User: A proline sits between the two active-site cysteines of this glutaredoxin from Eubacteriales. How does a minibinder fit against it?

The target is: MSKNVLIYTFETCPYCIRAKRLLSRNNIEFQEVDITNDEDKLNDLEKKTGVGTVPQIFVDGNFIGGCDDLYELYRNKEFPKVFGE

The starting binder is: NSRRRREREYQRRLTKAVLELFDKFLDENPETDLPIRSAEEFVEAFRRFLEEQGFSDERQAELVAEFRRLLRQ

A model of the two together, with the target as the first chain:
Amino acid sequence: MSKNVLIYTFETCPYCIRAKRLLSRNNIEFQEVDITNDEDKLNDLEKKTGVGTVPQIFVDGNFIGGCDDLYELYRNKEFPKVFGE
Amino acid sequence: NSRRRREREYQRRLTKAVLELFDKFLDENPETDLPIRSAEEFVEAFRRFLEEQGFSDERQAELVAEFRRLLRQ
Repeated sequence: MSKNVLIYTFETCPYCIRAKRLLSRNNIEFQEVDITNDEDKLNDLEKKTGVGTVPQIFVDGNFIGGCDDLYELYRNKEFPKVFGE
Repeated sequence: NSRRRREREYQRRLTKAVLELFDKFLDENPETDLPIRSAEEFVEAFRRFLEEQGFSDERQAELVAEFRRLLRQ
């Protein structure tokens, strides 16, 4: 059974598009939460993760980072370890 | 106010155009070849893509400025 992947996004964010495309191309299912114009949610996320930008990616509730962090995992061939099957 | 409405509509159309071009840019550039952590190199790669698409210098500048704005949000 696959892990629960959740990505917080803005509608017009190029980094969010890039991250989603990488996940999709690697057959990783994910739930997207569009928080465009939801300043309260973004503030809550920043308190939790220390990061005030999107995308913010969580796996089974654990914060793994944003777009650049996702690409580093991919480049280092860590997707099977992080996302499983 | 129709002037403000027209300006917001133009901005939305510009944003949409940039994002559609960005999707095509990503289709044509393998993800492993794109910069990971340098926003400026990322913007330059997008600018070169726009040049290849045949946009005028003026249009390229407009599209790139919007792309930079979107990256900072």

Model: Its first and fourth helices meet around that proline, P14, and other contacts extend to the target's R18, R21 and R25. All structures and outcomes here are computed, not measured. Each mutant is compared with the parent sequence, the best design so far.

User: The binder's F67, in helix 4, rests on the target's P14. With F to L at position 67, would the complex be more or less stable?

Model: Less stable, as predicted. Leucine still touches P14, but the binder's F42 loses target Y15. An aromatic face probably suits the proline ring better.

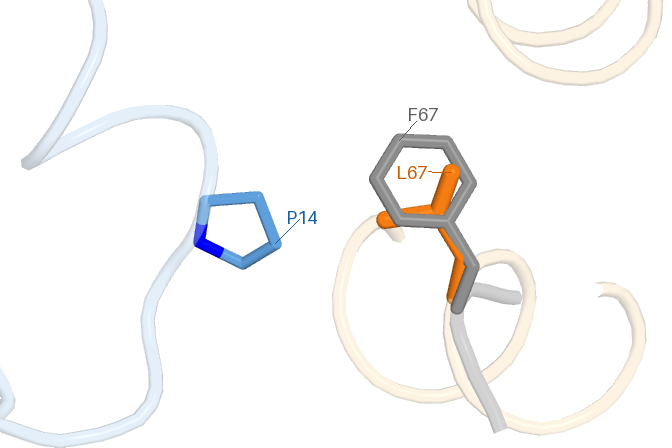
F to L at position 67 beside P14, with the old side chain gray, the new one orange and target residues blue. The close-ups each come from a single predicted structure, whose polar contacts are dashed; the text follows the consensus of the predictions, so the two can differ.

User: Nearby, binder L71 contacts target P14 and Y15. How does L to N at position 71 affect recognition?

Model: Predicted recognition suffers greatly. Asparagine keeps only Y15, and although binder L19 picks up P14, a polar amide seems a poor cover for these rings.

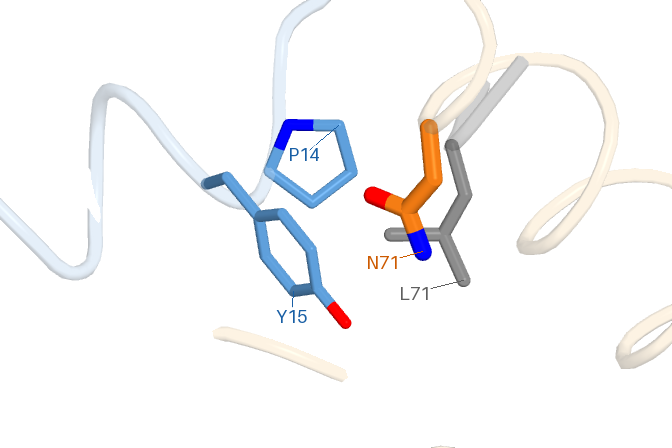
L to N at position 71, with target P14 and Y15.

User: In helix 1, binder F22 lies against target P14 and I17. Does F to L at position 22 reduce affinity?

Model: No, it raises predicted affinity, and this mutant becomes the parent sequence. Leucine keeps both contacts. Binder L26 gains target I17, R18 and a backbone hydrogen bond to R25, though binder E31 loses its salt bridge to R25. The smaller side chain may let the helix settle closer.

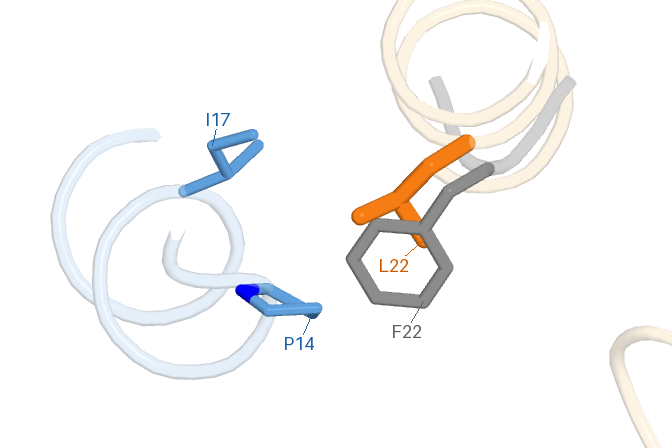
F to L at position 22, with target P14 and I17.

User: Binder F42, in helix 3, now touches target P14, Y15 and R18. Categorise F to L at position 42: affinity-enhancing, reducing or neutral.

Model: Affinity-reducing, in the model. Leucine retains only R18, apparently lacking the reach to span all three.

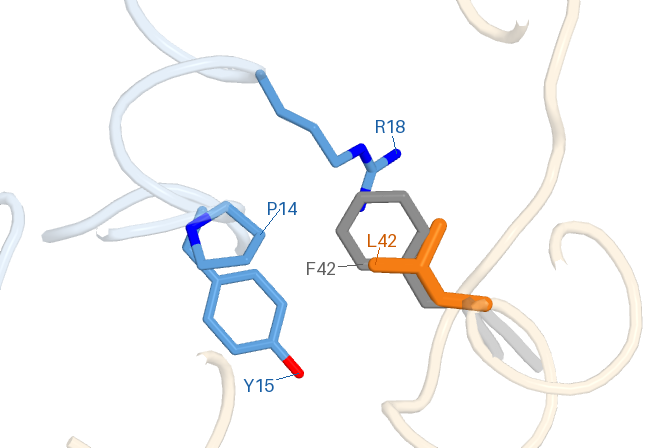
F to L at position 42, with target P14, Y15 and R18.

User: Binder F67 still sits on target P14. Would F to L at position 67 make this parent's complex more or less stable?

Model: Much less stable, by prediction. Leucine again touches P14, but binder L26 loses its I17 contact and R25 hydrogen bond. With position 22 already smaller, losing a second ring may leave the area underfilled.

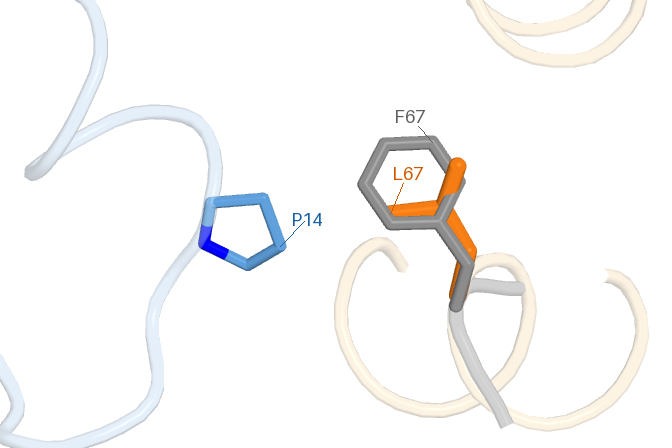
F to L at position 67 in the L22 binder, with target P14.

User: Binder L26, in helix 1, contacts target I17, R18 and R21, and its backbone bonds to R25. What does Y in place of L at position 26 do to recognition?

Model: Modelled recognition suffers badly. Tyrosine keeps the packing partners and hydrogen-bonds to P14's backbone, but the R25 bond goes, as does binder L19's contact with I17. Its bulk probably displaces its neighbours.

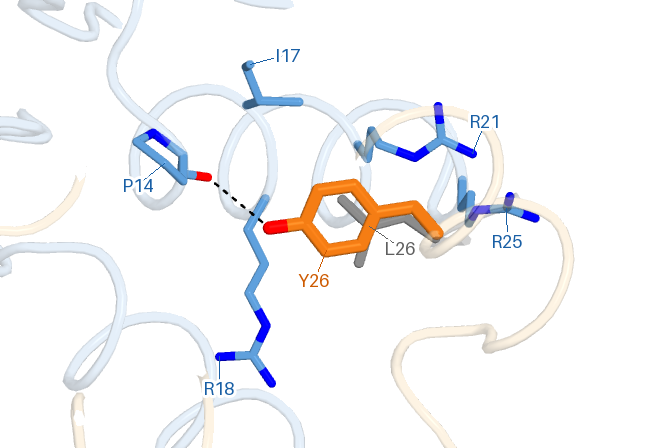
L to Y at position 26, with target P14, I17, R18, R21 and R25.

User: Returning to binder F42, against target P14, Y15 and R18, does F to R at position 42 reduce affinity?

Model: Yes, predicted affinity falls sharply, and no reliable binding arrangement emerges. Arginine would put positive charge beside R18 and remove a ring that leucine also fails to replace.

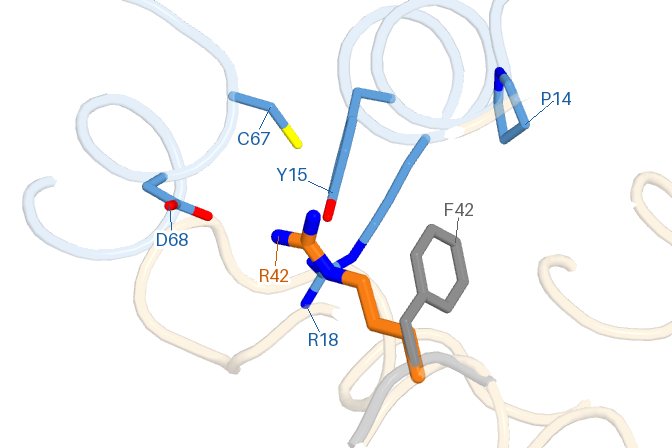
F to R at position 42, overlaid on the parent's pose, with target P14, Y15, R18, C67 and D68.

User: Binder R48, in helix 3, has no consistent target contact. How would you categorise R to E at position 48?

Model: Affinity-neutral, as computed, so the parent sequence stays. Glutamate makes no lasting contact either, which likely explains why reversing the charge matters little.

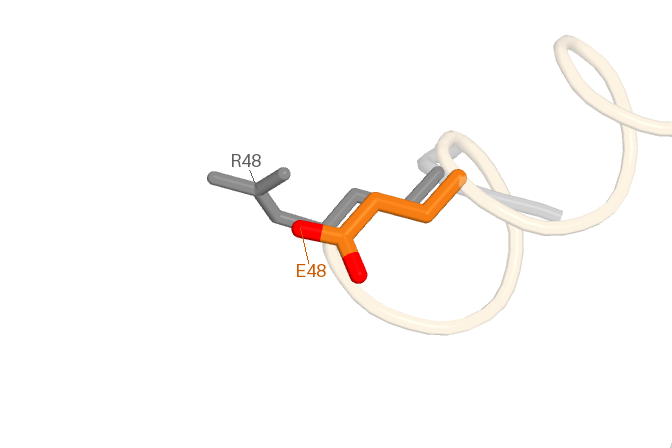
R to E at position 48, with no target residue close enough to show.

User: Binder P30, in helix 2, leans on target R25. Would P to E at position 30 make the complex more or less stable?

Model: About equally stable in the prediction, and the replacement is not kept. Glutamate forms no persistent contact, even with R25. Binder L19 and L26 lose target I17 while L34 gains R18 and I36 gains D68, perhaps an even trade.

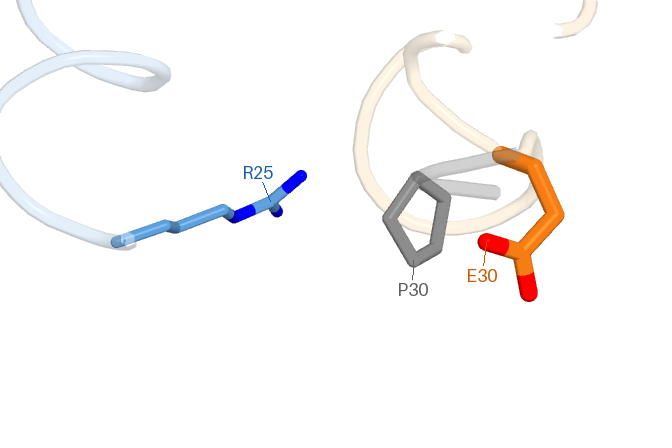
P to E at position 30, with target R25.

User: Binder L70, in helix 4, also touches target P14. Can you explain the effect of L to I at position 70 on recognition?

Model: Recognition is predicted to suffer severely. Isoleucine still touches P14, and binder D33 loses its salt bridge to target R25. The contacts hardly explain so large a drop, though branching next to the backbone may fit this helix poorly.

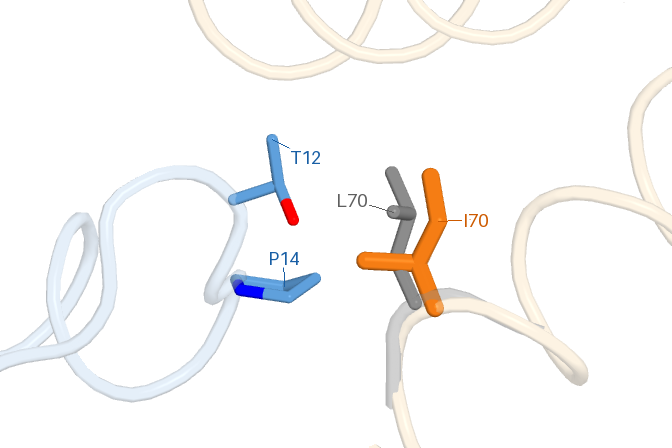
L to I at position 70, with target T12 and P14.

User: Given binder L26's packing against target I17, R18 and R21, does L to D at position 26 reduce affinity?

Model: Yes, the expected loss is large, and the model cannot place the binder with confidence. Despite the nearby arginines, this spot seems to need a medium-sized nonpolar group, which neither aspartate nor tyrosine supplies.

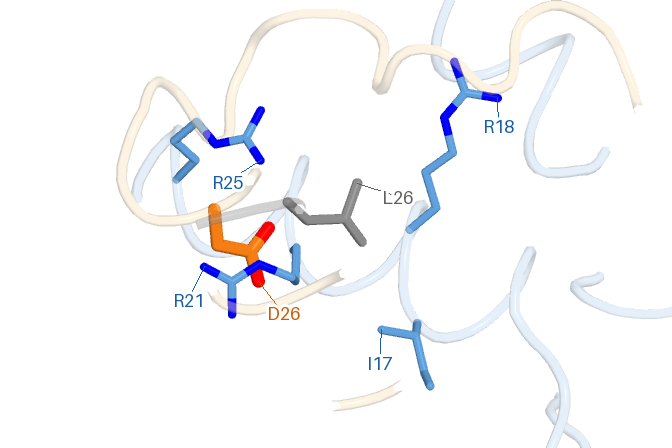
L to D at position 26, overlaid on the parent's pose, with target I17, R18, R21 and R25.

User: Take binder F67 on target P14 again, and categorise F to W at position 67.

Model: Strongly affinity-reducing, by prediction, with no dependable docked structure. Tryptophan is probably too large where leucine is too small, so aromatic character alone is not enough.

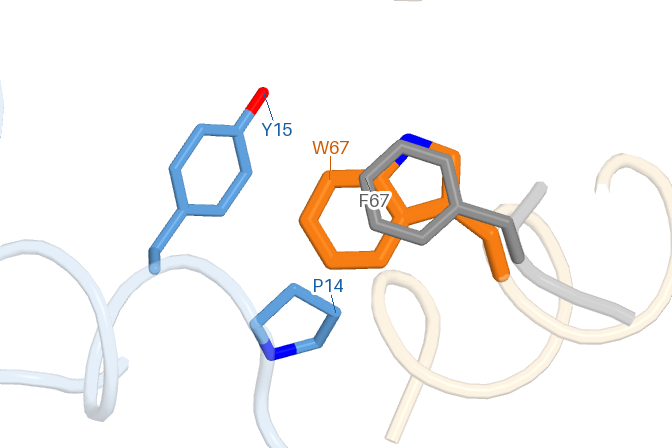
F to W at position 67, overlaid on the parent's pose, with target P14 and Y15.

User: Binder R37, in a loop, forms a salt bridge with target E72 and lies against the like-charged R75. With R to L at position 37, is the complex more or less stable?

Model: Less stable, the model suggests. Leucine only grazes target R18 and D68, and binder L26 loses I17 and R18. New backbone hydrogen bonds form nearby, but losing the bridge and that packing apparently outweighs them and any relief from repulsion.

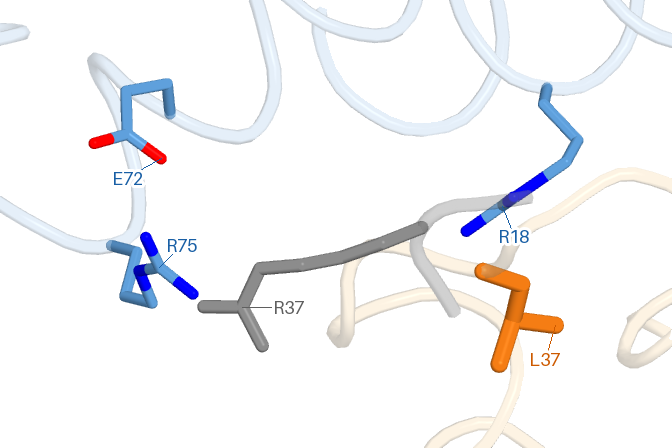
R to L at position 37, with target R18, E72 and R75.

User: Binder D23, in helix 1, just brushes target I17 and R21. How does D to T at position 23 affect recognition?

Model: Predicted recognition improves, and the new parent sequence carries both L22 and T23. Threonine's contact is equally faint, and binder D27 stops packing against R21, so the contacts do not explain the gain. A neutral side chain may simply sit better near I17.

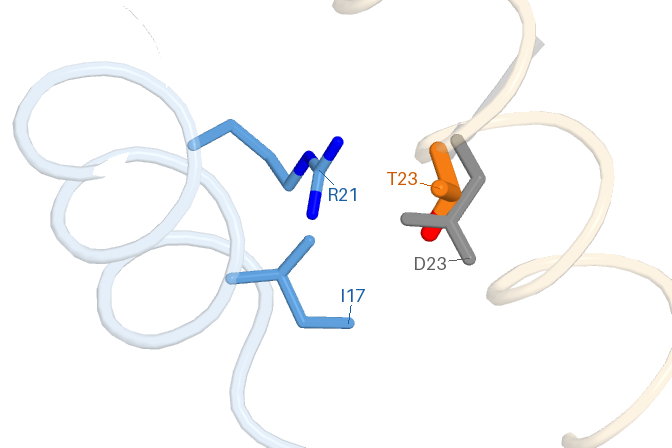
D to T at position 23, with target I17 and R21.

User: Binder D33, in helix 2, forms salt bridges with target R18 and R25, plus hydrogen bonds to Y71 and, through backbone, R18. Does D to R at position 33 reduce affinity?

Model: Yes, heavily, according to the prediction. Arginine has no stable target contact, and binder P30 and L34 lose R25 and Y71 respectively. The target's arginines presumably repel it.

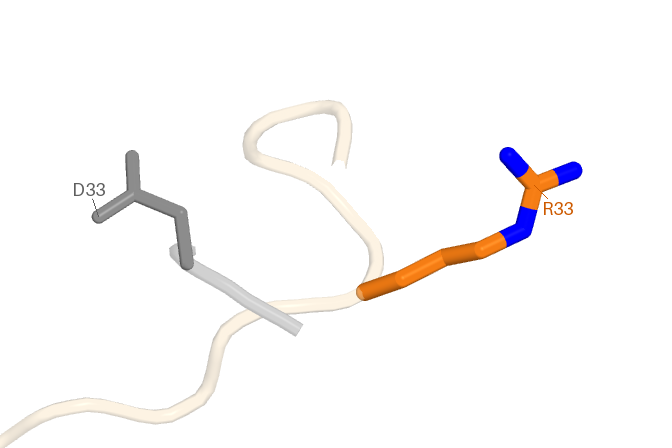
D to R at position 33, with the old binder overlaid on the new pose and no target residue close enough to show.

User: Binder D27, in helix 1, makes a salt bridge with target R21. Which category fits D to H at position 27?

Model: Affinity-reducing, as modelled. Histidine touches and hydrogen-bonds to R21, but binder L26 loses R21 and its bond to R25. A largely neutral ring is probably a weaker partner for arginine than a carboxylate.

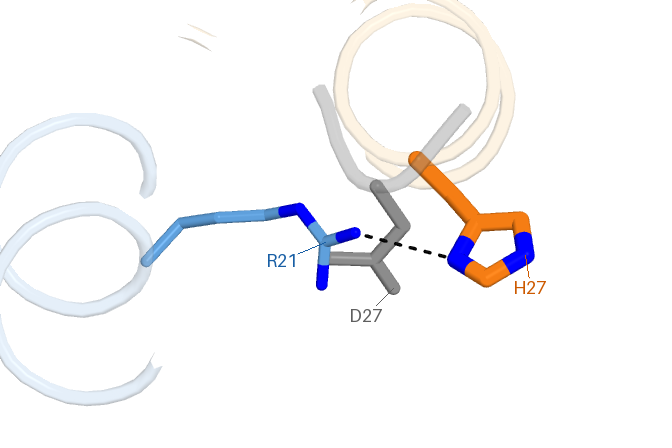
D to H at position 27, with target R21.

User: Binder L34, in helix 2, nestles against target Y71 and Y74, with a backbone hydrogen bond to R75. Would L to Y at position 34 make the complex more or less stable?

Model: Less stable, in the prediction. Tyrosine leaves those partners and only skims target R18, while binder D33 loses its bonds to R18. The ring may be too big for leucine's niche.

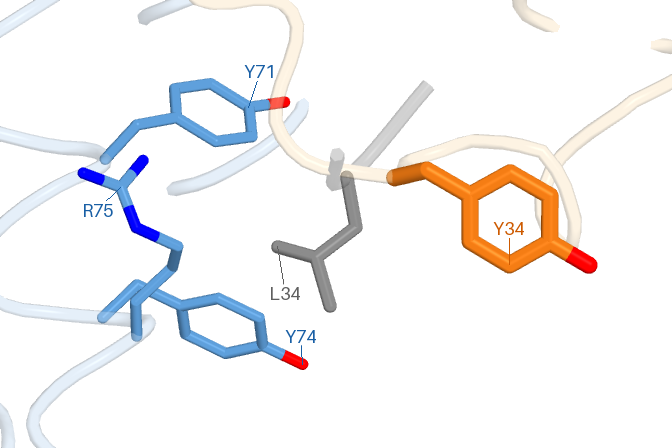
L to Y at position 34, with target Y71, Y74 and R75.

User: Which design comes out best, and what does this target want?

Model: The best carries F to L at position 22 and D to T at position 23. It is predicted to bind far better than the start, with a confidently modelled interface.

Its sequence is: NSRRRREREYQRRLTKAVLELLTKFLDENPETDLPIRSAEEFVEAFRRFLEEQGFSDERQAELVAEFRRLLRQ

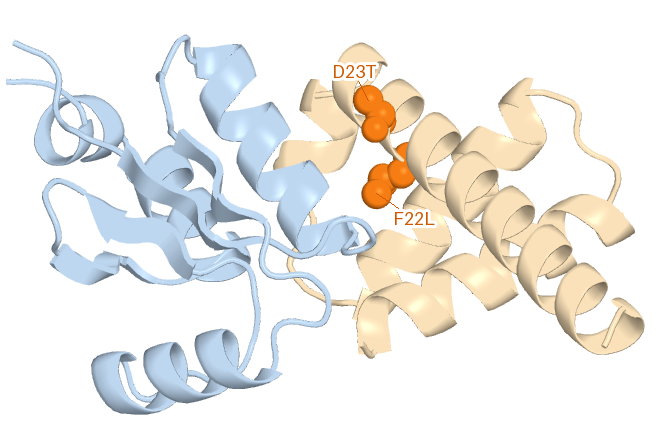
The whole complex, with the target pale blue, the binder pale orange and the changed side chains as orange spheres.

The predictions favor a closely fitted nonpolar cluster around the target's P14, Y15 and I17: phenylalanine at binder positions 42 and 67, and leucine at 22, 26, 70 and 71. Leucine at 34 suits the target's Y71 and Y74.

Beside that cluster, they favor aspartate at binder positions 27 and 33, facing target R21 and the R18 and R25 pair. Arginine is preferred to leucine at 37, and threonine to aspartate at 23, while 30 and 48 tolerate glutamate.

They weigh against charged or polar side chains in the cluster, positive charge at 33, larger rings at 26, 34 or 67, smaller side chains at 42 or 67, and even the modest change to isoleucine at 70.